# Substitutions in a nanobody against a LigA domain-containing protein

The starting design is a 126-residue nanobody (VHH) modelled against a largely helical patch of the extradiol ring-cleavage dioxygenase LigAB LigA subunit domain-containing protein from Pseudomonadota.

Target: MSRRDLEKFLFRFDKEPDLQAAFAEAPEKAFAAFDLSEAEVAVLAARDVATLYEWGLHPLLIRNFAGTVGVRYVGEYRRRGLT

Starting design: EVQLVESGGGLVQAGGSLRLFCAASGFTFLFYVAAWLRQAPGKRREWVADINPTGVTNYADSVKDRFTISRDNAKNTVSLQMNSLKPEDTAIYFCARLMPGITGGDYTDEDVYDYWGQGTQVTVSS

In silico complex, binder last:
């Protein structure tokens, strides 16, 4: 099955602060411009990088996605929840 | 407007079963971790179970193997099947949504949940 819009999403996500913000606050808005399957949306929303690797997506795209969503959310979580 | 509405609570005898439902409006459960929490009389609200967008589940030790959380994306609902109920399961059960980007698990800190339902009472009698 083609993963072309998933690759397009990951590529743009790395470079577009507005897309990053939409994903963090209202993921359904972030996905609206892409032709993603329900499975692809669920994997992105779950931050399931292992499945992204299994699907054969480019490792750099996956690494950049993981770094952005992990660093951003861990920082906010620590301010709110680790004290 | 984001809303979560719980249903399915009631009175049941020990050893019995109940199924709770949580209907979402204003958002879709597909994109979020959904959780069930409960508050027994005189106690803090405690995490019971959660389910992530890909269907991965986590359970509190006290309910493991008796409760099953599930999601129905077509109906935009999350449910909790409760079997082998005990009087200690008596509580108000709440459906909640984790903030985007927070991974599920044993979260008793209520600040990780951004929306809550009104709660549904479950009473287990001997």
């Amino acid at each position: 099955m083609s993963r072309r819009d998933l690759e397009k999403f990951l590529f743009r996500f790395d470079k577009e602060p507005d897309l990053q913000a939409a994903f963090a606050e209202a993921p359904e808005k972030a996905f609206a411009a892409f032709d993603l399957s329900e499975a692809e949306v669920a994997v992105l929303a779950a931050r399931d990088v292992a499945t992204l690797y299994e699907w054969g997506l480019h490792p750099l795209l996956i690494r950049n996605f993981a770094g952005t969503v992990g660093v951003r959310y861990v920082g906010e979580y620590r301010r709110r929840g680790l004290t | 407007e984001v809303q979560l509405v719980e249903s399915g609570g009631g009175l049941v005898q020990a050893g019995g079963s109940l199924r709770l439902f949580c209907a979402a409006s204003g958002f879709t459960f597909l994109f979020y971790v959904a959780a069930w929490l409960r508050q027994a009389p005189g106690k803090r609200r405690e995490w019971v179970a959660d389910i992530n967008p890909t269907g991965v589940t986590n359970y509190a030790d006290s309910v493991k193997d008796r409760f099953t959380i599930s999601r129905d994306n077509a109906k935009n609902t999350v449910s909790l099947q409760m079997n082998s109920l005990k009087p200690e399961d008596t509580a108000i059960y709440f459906c909640a949504r984790l903030m985007p980007g927070i991974t599920g698990g044993d979260y008793t800190d209520e600040d990780v949940y951004d929306y809550w339902g009104q709660g549904t009472q479950v009473t287990v009698s001997s």

Numbering runs sequentially along each chain and follows no antibody scheme. In CDR1, L30 and F31 lie around target V41, while Y32 rests on target P27 and hydrogen-bonds to target E28. In CDR2, P53 and T54 cover the helix bearing target A42, V43, A45 and A46. In CDR3, P100 meets target E25 and P27, and Y107 reaches target Y77.

All structures, and every gain, loss or lack of change, are computational estimates rather than measurements. Each mutant is made from and compared with the parent, the best design so far.

## F31→K and G101→I

Binder F31 sits among target P27, E28, F31 and V41, while binder G101 grazes target R47 and Y73. With F31→K and G101→I, the binder is predicted to hold the target much less firmly. No reliable pose emerges. Placing a charge in a mostly nonpolar site is a plausible cause, although the added bulk at 101 may contribute.

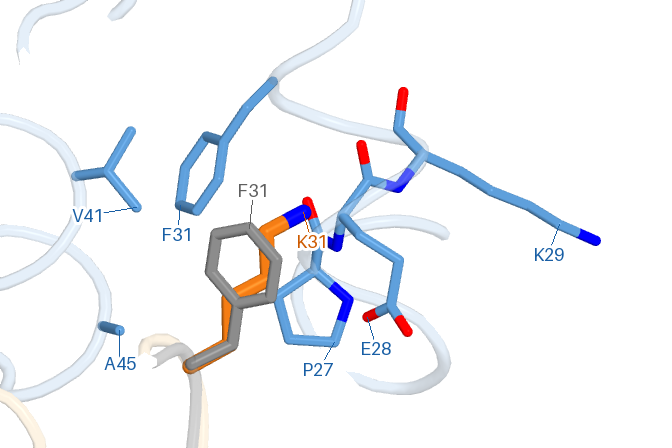
F31→K is laid onto the parent's pose near target P27, E28, F31 and V41, with the old side chain gray, the new one orange and target residues blue. Each close-up shows one of several predicted models, with close polar atoms joined by dashes; only those that persist from model to model count as bonds in the text.

## T54→V and Y107→W

Binder T54 contacts target A42 and V43, and binder Y107 leans on target Y77. Given T54→V and Y107→W, predicted binding drops. The mutant cannot be placed with confidence. Valine is close to threonine in shape, so the larger ring at 107 may be the difficulty, but the pair does not separate them.

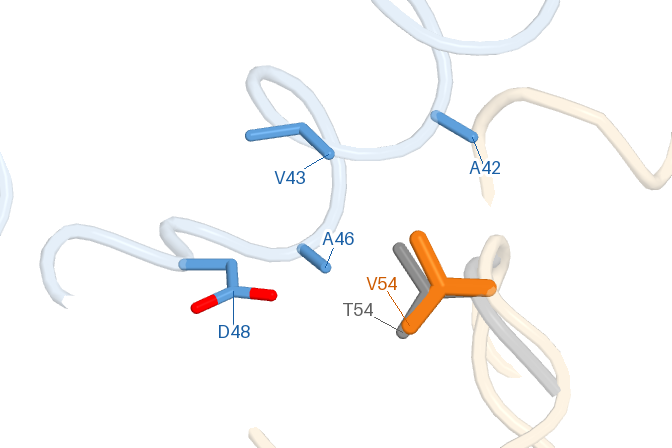
T54→V is laid onto the parent's pose beside target A42, V43, A46 and D48.

## L30→R

Binder L30 lies against target E38 and V41. As for L30→R, the binder ends up binding worse in the prediction. Its new contacts are uncertain. Arginine could in principle pair with E38, but leucine probably makes a better cover for V41 and the nonpolar stem of the glutamate.

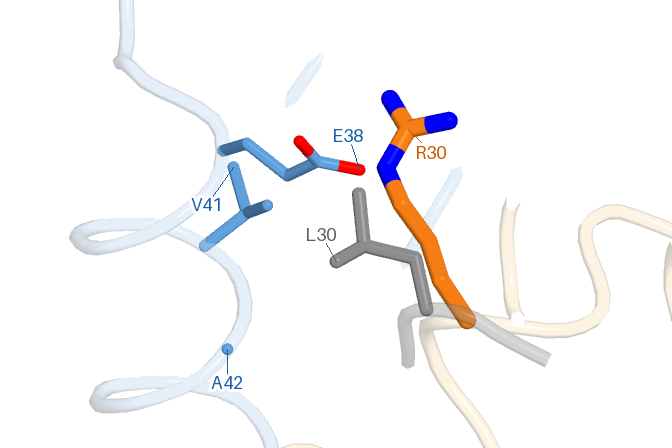
L30→R is shown with target E38, V41 and A42.

## P53→F and T54→Y

Binder P53 nestles against target A42, A45 and A46, with binder T54 alongside on target A42 and V43. Relative to the parent, the mutant with P53→F and T54→Y is expected to bind far worse. It has no well-defined pose. An alanine-rich helix face allows a close approach, and two aromatic rings may hold the loop away from it.

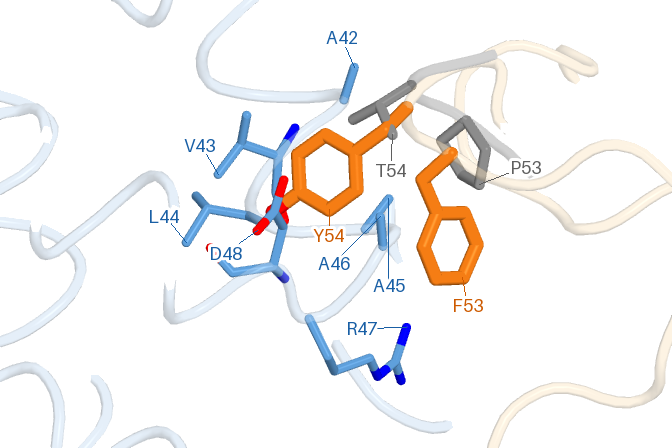
P53→F and T54→Y are laid onto the parent's pose along target A42 to D48.

## F27→L and M99→L

Binder F27 only brushes target E28, and binder M99 makes no lasting contact. Once F27→L and M99→L are in place, the binder is predicted to bind much more loosely. The pose is unresolved, and the parent's contacts do not explain the loss. Either residue might support the shape of its loop from within the nanobody.

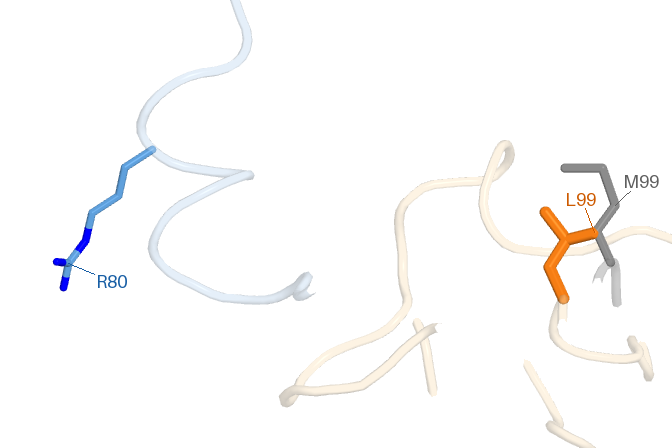
M99→L is shown with target R80.

## N52→H and T54→V

Binder N52 lightly touches target A46, while binder T54 meets target A42 and V43. Together, N52→H and T54→V leave the modelled hold looser than the parent's. No new contacts can be assigned. The histidine ring may fit poorly so near the helix, though neither substitution is tested alone.

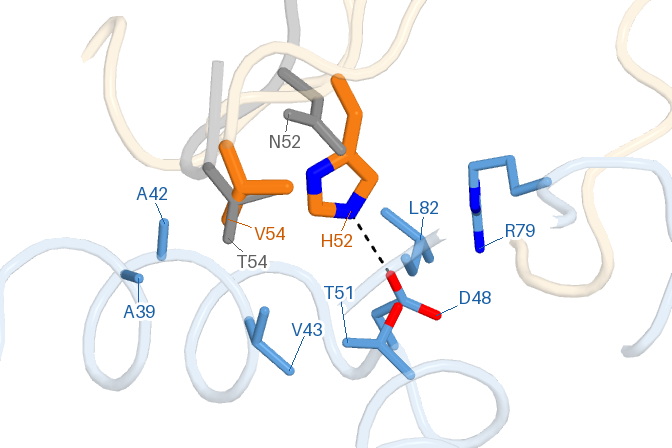
N52→H and T54→V are shown with target residues including A42, V43 and D48.

## P53→F and P100→L

Binder P53 covers target A42, A45 and A46, and binder P100 rests on target E25 and P27. With P53→F and P100→L, the computed hold on the target is far less firm. The binder's position becomes uncertain. Both substitutions trade a compact, backbone-restraining ring for a larger side chain, so crowding or altered loop shape could be responsible.

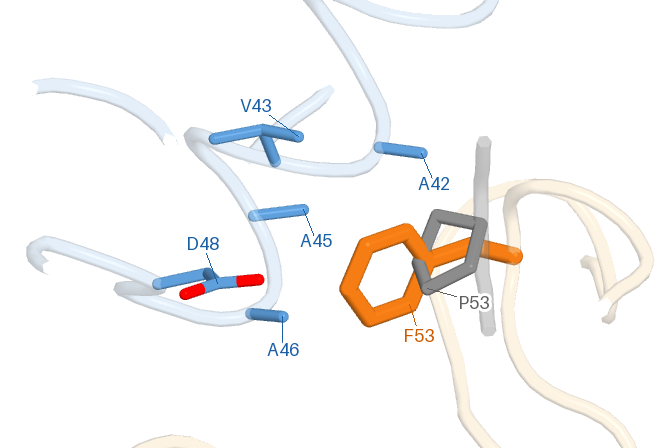
P53→F is shown with target A42, V43, A45, A46 and D48.

## P53→I

Here binder P53, on target A42, A45 and A46, changes alone. Given P53→I, predicted binding drops sharply. No dependable pose remains. Since isoleucine is also nonpolar, hydrophobicity appears insufficient here. A need for proline's small size or fixed backbone would also fit both mutants carrying phenylalanine at this position.

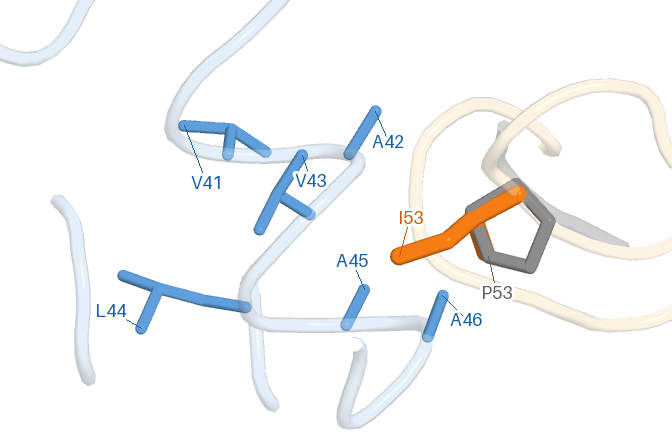
P53→I is laid onto the parent's pose along target V41 to A46.

## D109→W

Binder D109, in CDR3, skims target R80 and G81. In the case of D109→W, the binder is predicted to bind about as well as before, and the substitution is not kept. The tryptophan finds no consistent partner on the target, suggesting that this position is too peripheral for its charge or size to matter much.

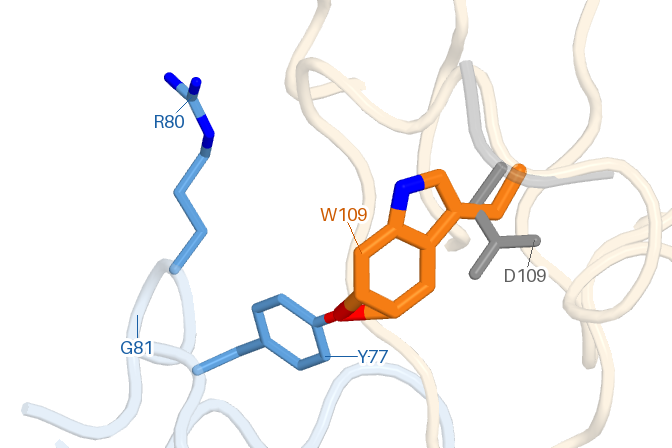
D109→W is shown with target Y77, R80 and G81.

## N52→D

Binder N52 has only marginal contact with target A46. Relative to the parent, N52→D is expected to bind far worse. The mutant lacks a trustworthy pose, and so faint a contact does not explain the loss. Aspartate keeps the size but adds a charge and removes a hydrogen-bond donor, so the neutral amide may help organize CDR2.

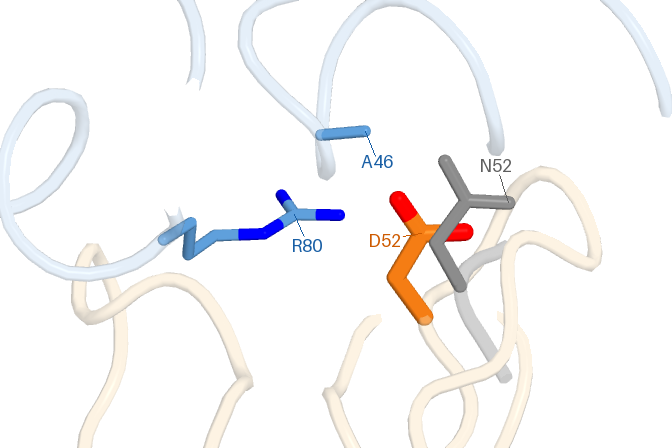
N52→D is shown with target A46 and R80.

## G101→S and T103→V

In the parent, still the starting design, G101 grazes target R47 and Y73, and T103 has no stable contact. Once G101→S and T103→V are in place, the binder is predicted to bind more tightly, and this mutant becomes the parent.

S101 rests on target A24, and their backbones form a hydrogen bond. V103 lies against target R47, V69 and G70. Elsewhere, binder N73 gains a hydrogen bond to target E38, and the backbone of binder P100 gains one to target R47. Serine may steady the loop while valine supplies nonpolar contact, but the credit belongs to the pair.

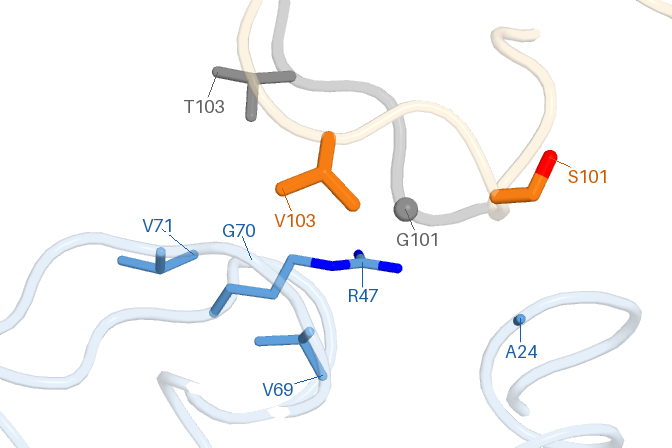
G101→S and T103→V are shown with target A24, R47, V69 and G70, with the earlier binder laid onto the mutant's pose.

## L30→F

Binder L30 still contacts target E38 and V41. L30→F leaves the predicted hold looser than the parent's. The ring keeps both partners and adds target A42, but binder F31 loses target P27 and binder N73 loses its bond to target E38. As with arginine, a larger side chain may disturb the seating of CDR1, even though it touches more of the target.

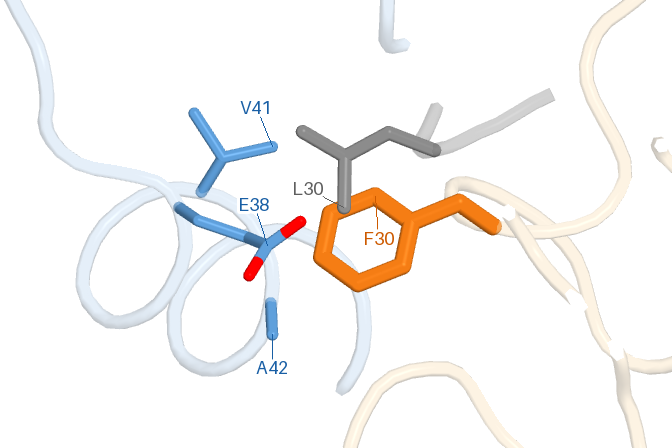
L30→F is shown with target E38, V41 and A42.

## F27→Y and S101→G

Binder F27 brushes target E28, and binder S101 lies on target A24, bonded backbone to backbone. With F27→Y and S101→G, the binder is predicted to hold the target much less firmly.

Y27 remains at the fringe of target E28, and G101 only skims target A24 and R47. The pose shifts, bringing binder T28 onto target E28 and taking binder V103 off target G70. The hydrogen bonds from binder P100 to target R47 and from binder N73 to target E38 also disappear. Glycine's flexibility probably unsettles CDR3, although a cost from the tyrosine cannot be excluded.

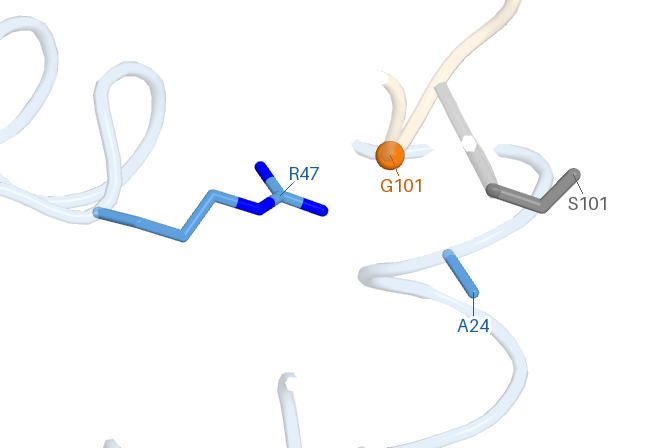
S101→G is shown with target A24 and R47.

## T54→F

Binder T54 sits on target A42 and V43. Given T54→F, computed binding falls steeply. No convincing pose is found. This single substitution suggests that there is too little room for an aromatic ring against the helix, in keeping with the earlier mutant containing T54→Y.

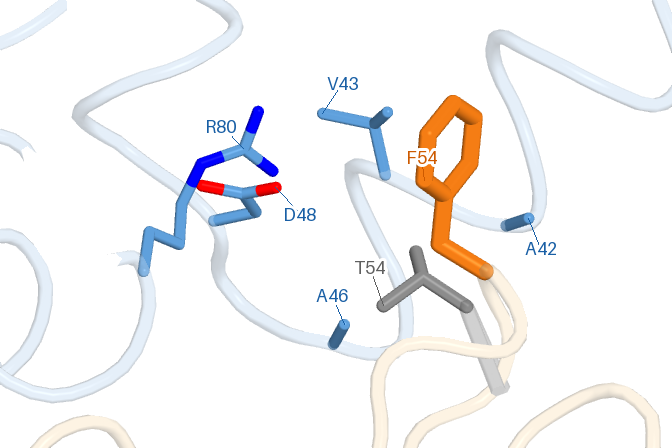
T54→F is shown with target A42, V43, A46, D48 and R80.

## Y32→H and N52→M

Binder Y32 lies against target P27 and E28 and hydrogen-bonds to the latter, while binder N52 just reaches target A46. As for Y32→H with N52→M, the binder ends up binding far worse in the prediction. The new contacts cannot be established. Histidine may be too short to keep the bond, and methionine lacks the amide that may organize CDR2. Either could account for the loss.

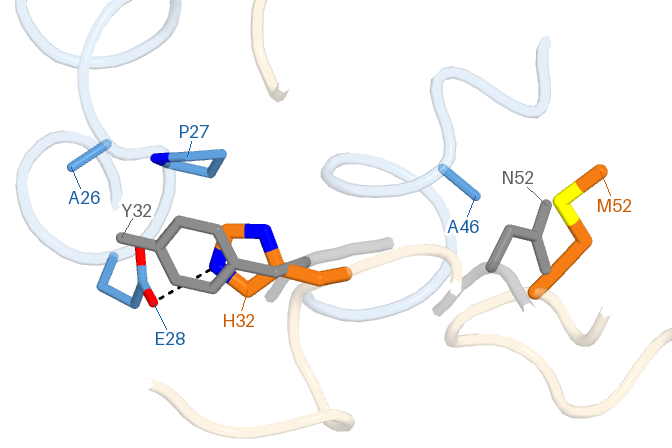
Y32→H and N52→M are shown with target A26, P27, E28 and A46.

## T28→S

Binder T28, in CDR1, has no persistent contact with the target. Relative to the parent, T28→S is expected to bind better, and it is carried forward. S28 likewise makes no stable contact, while binder F31 loses target P27 and binder N73 loses its bond to target E38. The contacts do not explain the gain, but those interactions appear dispensable, so their loss alone is unlikely to explain L30→F.

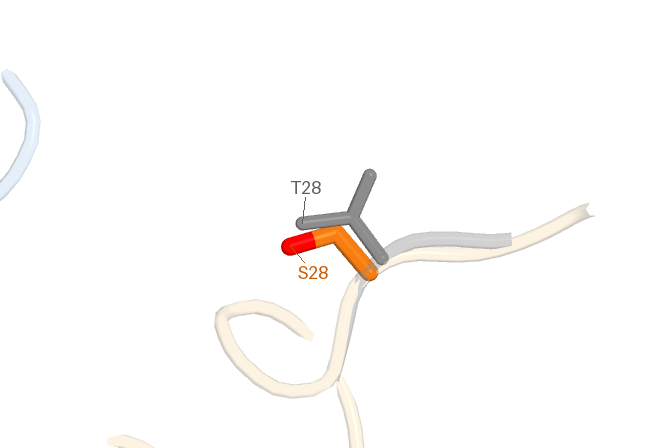
T28→S is shown with no target residue close enough to be drawn.

## T54→V and I102→R

Binder T54 contacts target A42 and V43, whereas binder I102, in CDR3, has no regular partner. Once T54→V and I102→R are in place, the binder is predicted to bind more tightly, and both are kept.

The pose shifts, and V54 covers target A46 as well as A42 and V43. R102 makes no lasting contact. A methyl in place of a hydroxyl plausibly suits this nonpolar helix face, but the arginine could act indirectly. Both earlier mutants containing T54→V fare worse, so the accompanying substitution or the parent seems to matter.

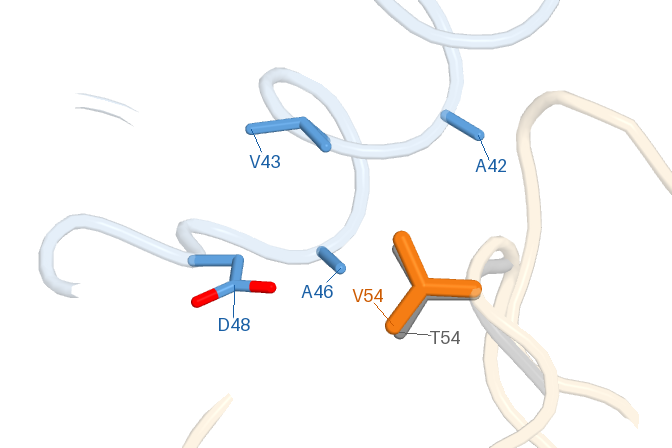
T54→V is shown with target A42, V43, A46 and D48.

## T28→S, T54→V, G101→S, I102→R and T103→V combined

The best design overall carries these five substitutions. Its interface is modelled with confidence, and it is predicted to bind far better than the starting design.

Final design: EVQLVESGGGLVQAGGSLRLFCAASGFSFLFYVAAWLRQAPGKRREWVADINPVGVTNYADSVKDRFTISRDNAKNTVSLQMNSLKPEDTAIYFCARLMPSRVGGDYTDEDVYDYWGQGTQVTVSS

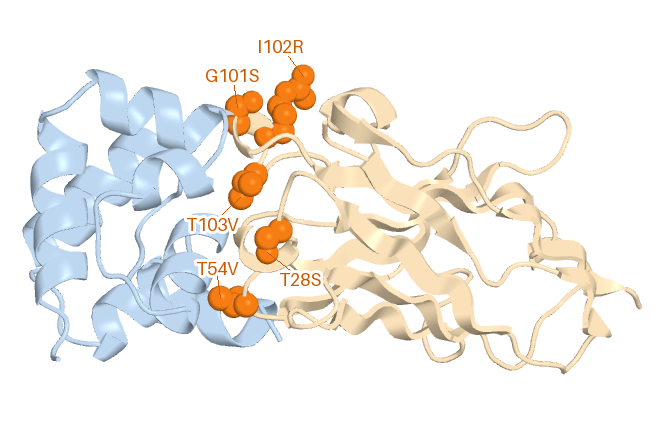
The whole final complex is shown with the target pale blue, the binder pale orange and the side chains that differ from the start as orange spheres.

## What the target wants from a binder

The predictions favor compact, nonpolar side chains against the target helix at A42, V43, A45 and A46, supplied by proline at binder position 53 and, in the best design, valine at 54. In CDR1 they favor leucine at 30 on target E38 and V41, phenylalanine at 31 against target E28, F31 and V41, and tyrosine at 32 to cover target P27 and hydrogen-bond to target E28. In CDR3 they favor a loop that presents its backbone for hydrogen bonding, from P100 to target R47 and from S101 to target A24, with nonpolar V103 against target R47. Serine is preferred to threonine at binder position 28, for no evident reason at the interface.

Single substitutions argue against arginine or phenylalanine at binder position 30, aspartate at 52, isoleucine at 53 and phenylalanine at 54. Paired substitutions, less conclusively, argue against lysine at 31, histidine at 32, leucine at 100 and glycine at 101. Every mutant that alters binder F27 or N52 is predicted to bind worse, so a faint contact does not make a position free to change. Overall, the predictions favor close fit and preserved loop shape over added bulk at the interface.